The target is a halobacterial output domain-containing protein from Halobacteria, possibly just one domain of it: MGTGEDPLSSAFHTDPSLVIVEHIAQKEGVDAADLCPPEYPPLHTAVDPQALDTLLAGDGDKLLREQPITVRFQYCGYEITVSSDGELVIES

The starting design is a 66-residue minibinder: MTEDEYYIIIIRFPNGNGENKIVIIEVPPEDAEEVAERVKRVFGKSYPDARVRVVDADKPVDVEWR

Predicted starting complex, target first:
Amino acid sequence: MGTGEDPLSSAFHTDPSLVIVEHIAQKEGVDAADLCPPEYPPLHTAVDPQALDTLLAGDGDKLLREQPITVRFQYCGYEITVSSDGELVIES
Amino acid sequence: MTEDEYYIIIIRFPNGNGENKIVIIEVPPEDAEEVAERVKRVFGKSYPDARVRVVDADKPVDVEWR
Repeated sequence: MGTGEDPLSSAFHTDPSLVIVEHIAQKEGVDAADLCPPEYPPLHTAVDPQALDTLLAGDGDKLLREQPITVRFQYCGYEITVSSDGELVIES
Repeated sequence: MTEDEYYIIIIRFPNGNGENKIVIIEVPPEDAEEVAERVKRVFGKSYPDARVRVVDADKPVDVEWR
């Protein structure tokens, strides 16, 4: 992939929704592919993953902000805090 | 943490079980209206009944969300 990717994608190399699922799976001790119904609700029951990823990717004016956007919600009994600068905090 | 430097945008979604889900988005105050409109646009396709409010982060929101 070429250098010079737009700066909005550089905060996460992987979509935030996928990063969240991978980290929750790690905390649960399962593979991400096994973080699925019926034992685990899908992420979309807590938040629309595409909407979350779109919001955190920004709209090209992120350079005007001195501080990131931070999204906070609950999923699988964890409190998830994810920021547009790539920070992810998961607490139970 | 003092929250007077950020605005909280609260989004409520029906989750199909009759429960509302709350998503809190912290933004700088100067970006709050722009981000609120983006949130309404981005989330409104999947959640047409979602409520988006812009509140002063140093005034805790003590309202029920339905």

The site combines a target strand (T70 to F73), helical residues (H44 to A46, A51, T54, L55) and loop residues including V47, D48, R65, Q67 and I69. The binder's second strand pairs with the target strand through backbone hydrogen bonds, while its first helix lies across the target's V47, D48, A51, T54 and L55. Below, residues are the binder's unless labelled as the target's.

All structures and binding effects here are predicted by a model, and none is an experimental result. Each step alters the best design so far, the incumbent, and is compared with it.

The first step, I to M at position 24 with E to Q at position 26, ranks level with the start, which remains the incumbent. Both strand positions keep their hydrogen bonds to target R72 and T70. These bonds use backbone atoms, so different side chains can support them.

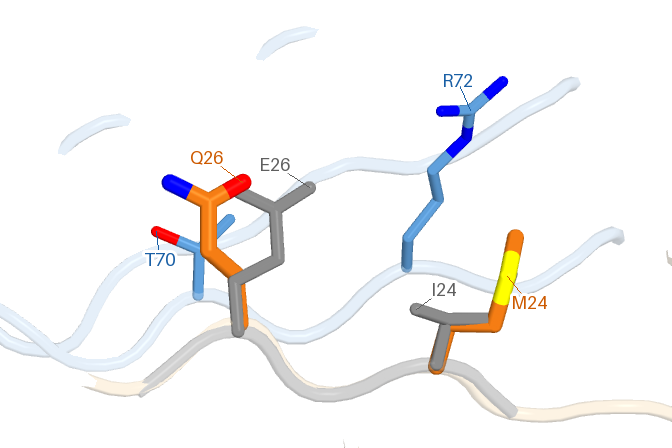
I to M at 24 and E to Q at 26 near target T70 and R72, with old side chains gray, new ones orange and target residues blue. Throughout, dashed lines are the polar contacts of just the one model drawn; some don't hold up in repeat predictions, and the text doesn't count them.

F to W at position 13 with I to V at position 24 also leaves the ranking about the same. F13 only grazes target A46, whereas the larger W13 rests against target V47, and V24 preserves the strand pairing. The added contact brings no evident gain, and neither replacement is kept.

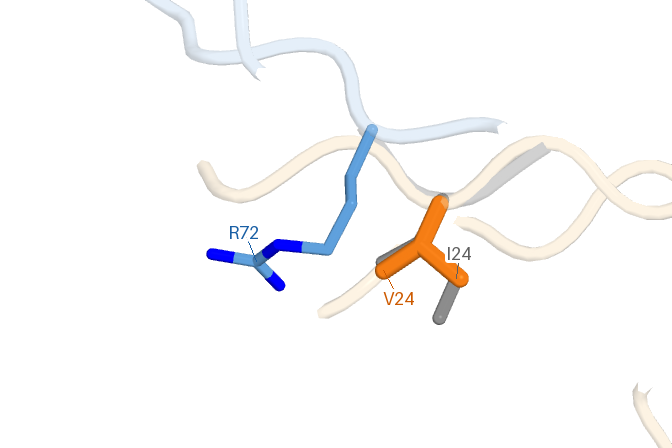
I to V at 24 beside target R72.

Next, I to Y at position 24 with E to D at position 26 comes out ahead in the prediction and becomes the incumbent. The backbone bonds persist, and both side chains now engage target R72: Y24 lies against it and D26 forms a salt bridge. An aromatic ring and a carboxylate both suit arginine, though their contributions cannot be separated here. N15 also gains a hydrogen bond to the backbone of target T45.

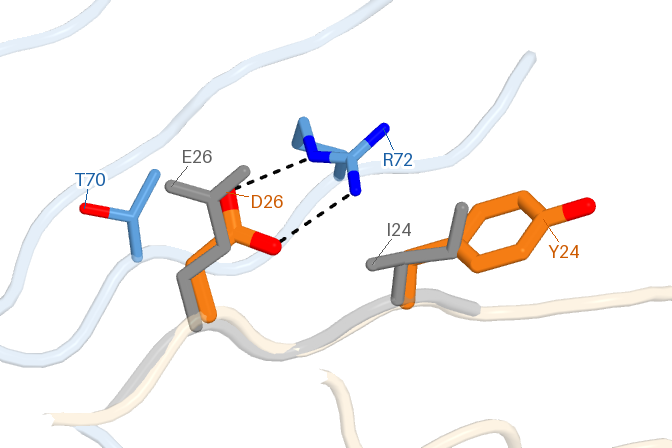
I to Y at 24 and E to D at 26, with target T70 and R72.

Y to F at position 24 with D to P at position 26 ranks far lower and is discarded. F24 keeps its backbone bond but no longer leans on target R72. P26 touches target T70, yet loses both the hydrogen bond to it and the salt bridge. Proline lacks a backbone NH, making it a plausible cause, although it is not tested alone.

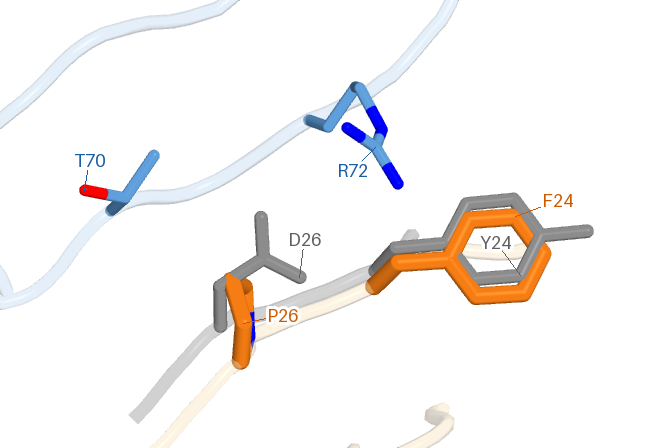
Y to F at 24 and D to P at 26, with target T70 and R72.

P to R at position 28 is expected to hurt, so the incumbent stands. In this loop, arginine retains proline's contact with target Q67 and adds a hydrogen bond, while R38 switches its salt bridge from target D59 to D61. These contacts do not explain the decline.

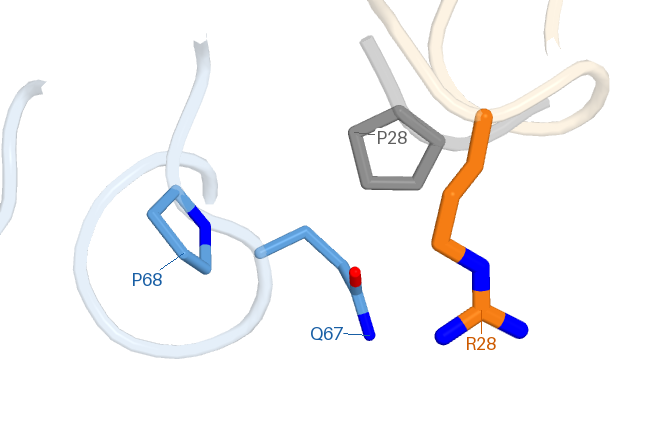
P to R at 28 near target Q67 and P68.

With I to Q at position 25 and D to E at position 31, the design falls far behind in the prediction and is dropped. The model can no longer place the binder reliably. I25 sits against target I69 and V71 in the incumbent, while D31 only skims target R65 and Q67, so putting a polar amide on that hydrophobic patch is the likelier problem.

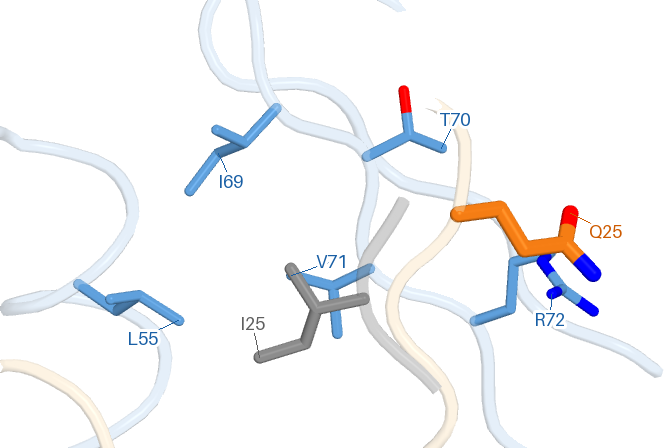
I to Q at 25, laid onto the earlier design's pose, with target L55, I69 and V71.

M to P at position 1 with R to V at position 38 makes little difference to the ranking and is not retained. Position 1 has no stable hold on the target either way. Valine gives up the helix arginine's hydrogen bond to target G58 and salt bridge to target D59, and scarcely reaches target L55, suggesting that those interactions are dispensable.

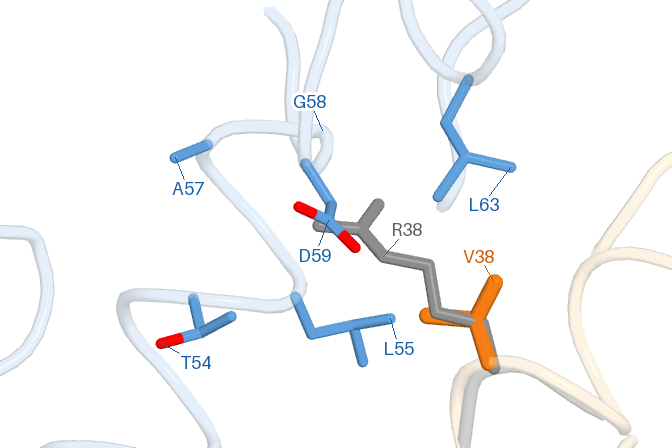
R to V at 38 near target L55, G58 and D59.

I to V at position 22 ties with the incumbent, which stays. Either side chain merely brushes target R72 and F73. Elsewhere, N15 lets go of target T45 and Y47 gains a hydrogen bond to target H44, with no clear net effect.

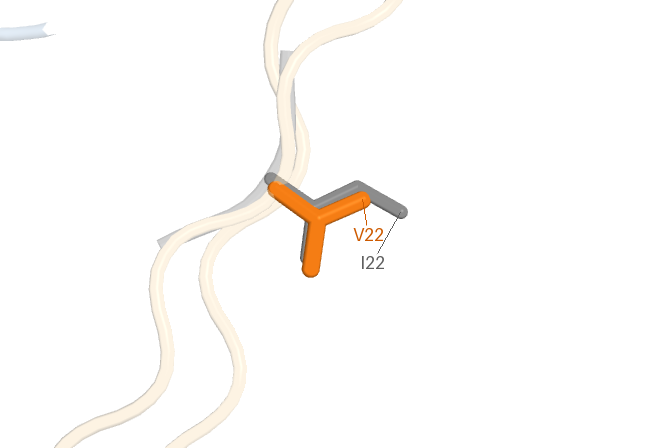
I to V at 22, with no target residue close enough to draw.

F to M at position 13 with V to A at position 42 ranks worse and is set aside. M13 loses the faint contact with target A46. In the helix, V42 spans target A51 and T54, but alanine reaches only A51. Thinner packing may explain the result, along with N15 and R38 slipping off target T45 and L55.

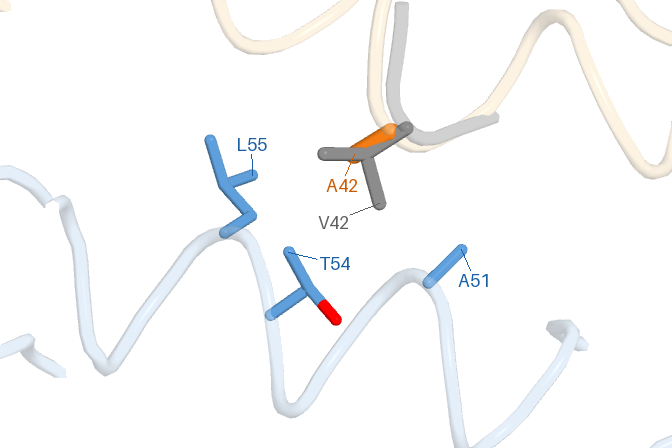
V to A at 42 facing target A51, T54 and L55.

N to Y at position 17 is expected to help, and it is carried forward. The loop asparagine has no lasting target contact, whereas tyrosine settles against target H44 and T45 and hydrogen-bonds to H44. Its long, flat side chain and polar tip appear to extend the interface onto this target helix.

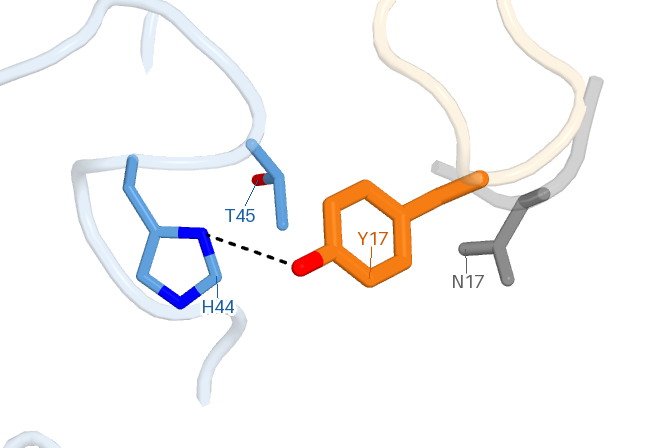
N to Y at 17 beside target H44 and T45.

K to Y at position 21 with V to E at position 27 ranks much lower and is rejected. Once peripheral, position 21 now meets target V47, V71 and F73, while position 27 trades hydrophobic contact with target I69 for a salt bridge to target R65. The binder shifts, and its strand slips register: I22 takes over the backbone bond to target R72, and Y24 pairs with target T70. The new contacts apparently cannot make up for that rearrangement.

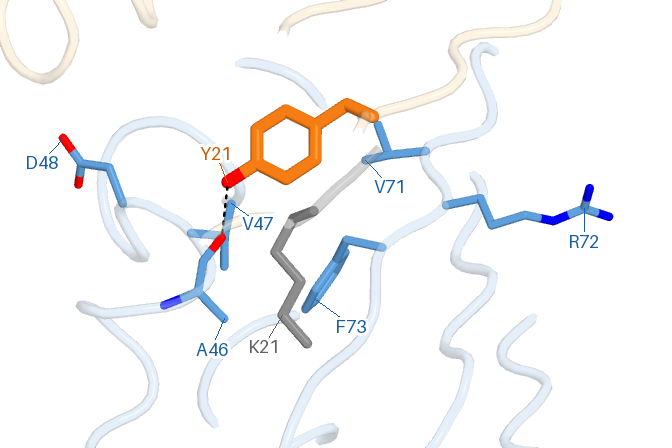
K to Y at 21, with the old binder laid onto the new pose, near target V47, V71 and F73.

S to A at position 46 comes out far behind in the prediction, leaving the incumbent in place. Alanine still touches target D48 but lacks the hydroxyl that hydrogen-bonds to it, and Y17 loses its packing against target H44. This lone replacement suggests that the carboxylate needs a polar partner here.

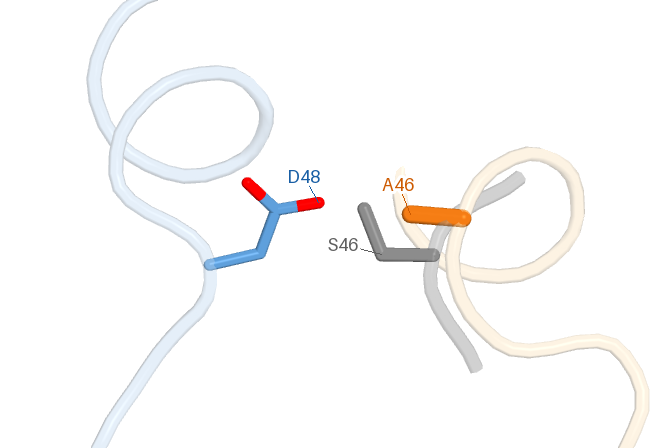
S to A at 46 beside target D48.

K to E at position 21 with V to F at position 42 is expected to hurt badly and is not adopted. Position 21 stays marginal, and F42 meets target A51 and T54 just as valine does, but Y17 again lifts off target H44. The ring may be too bulky, or the charge reversal unfavorable; the contacts do not settle which.

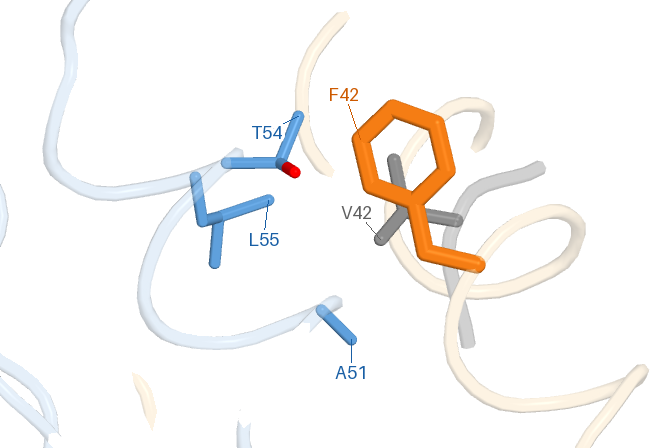
V to F at 42 facing target A51, T54 and L55.

N to P at position 15 with Y to R at position 24 ranks far worse and is abandoned. P15 loses the hydrogen bond to target T45, and neighboring Y17 loses its packing on target H44 and T45. R24 keeps the strand pairing but puts positive charge beside target R72. Both loop disruption and repulsion could contribute.

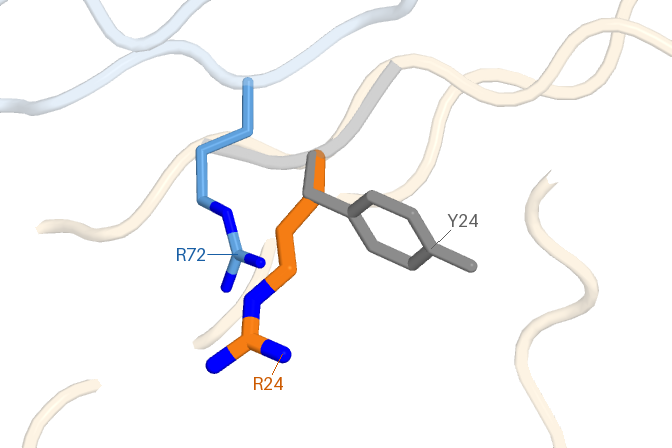
Y to R at 24 beside target R72.

D to P at position 4 with Y to D at position 17 ranks lower, so neither is kept. Position 4 gives up only a glancing touch on target Q67, whereas the short aspartate forfeits tyrosine's hold on target H44 and T45. That probably accounts for the decline, consistent with the earlier gain from Y17.

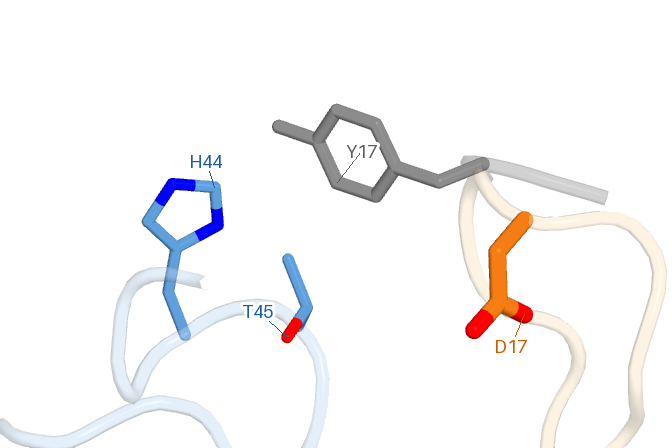
Y to D at 17 near target H44 and T45.

R to L at position 38 is predicted neither to help nor to hurt, and arginine stays. Leucine maintains contact with target L55 and removes a positive charge that, in this incumbent, lies near target R65. As with valine, the position seems tolerant.

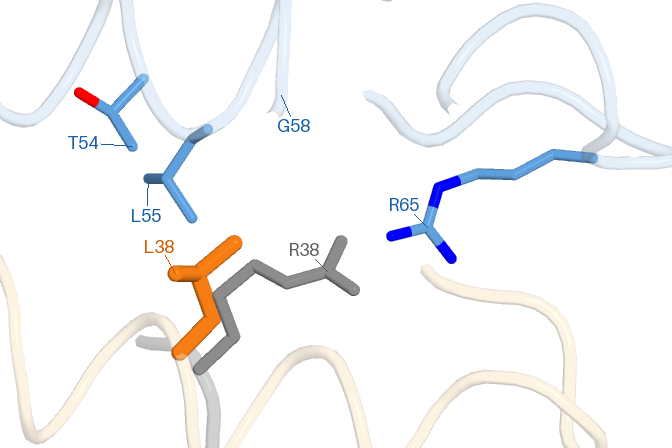
R to L at 38 near target L55 and R65.

P to S at position 14 with P to R at position 28 ranks higher and becomes the incumbent. Neither residue at 14 holds the target steadily, and R28 contacts target Q67 as proline does, so the contacts leave the gain unexplained. R28 alone ranked worse before Y17 was present; S14 or the changed background may make the difference.

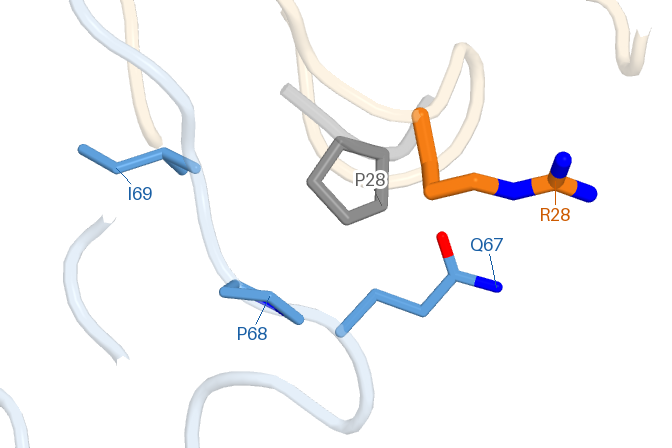
P to R at 28 near target Q67, P68 and I69.

This design, carrying S14, Y17, Y24, D26 and R28, is the best overall and ranks far above the start, with a confidently predicted interface: MTEDEYYIIIIRFSNGYGENKIVYIDVRPEDAEEVAERVKRVFGKSYPDARVRVVDADKPVDVEWR

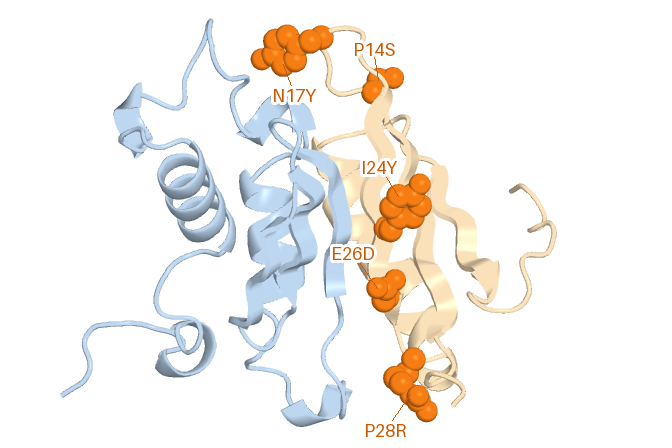
The final complex, with the target pale blue, the binder pale orange and side chains that differ from the start as orange spheres.

For this target, the predictions favor a strand held in register by backbone bonds from positions 24 and 26 to target R72 and T70, with tyrosine and aspartate together engaging the R72 side chain. They favor hydrophobic residues at 25 and 27 against target I69 and V71. Along the helix, V35, V39, V42 and F43 supply nonpolar packing, and the hydroxyl at 46 serves target D48, while position 38 is forgiving. In the loop, tyrosine at 17 reaches target H44, with N15 bonding to target T45.

The clearest thing to avoid is removing the hydroxyl at 46. Evidence from paired replacements also argues against proline at 15 or 26, positive charge at 24, polar residues at 25 or 27, aspartate at 17, and a much smaller or larger side chain at 42.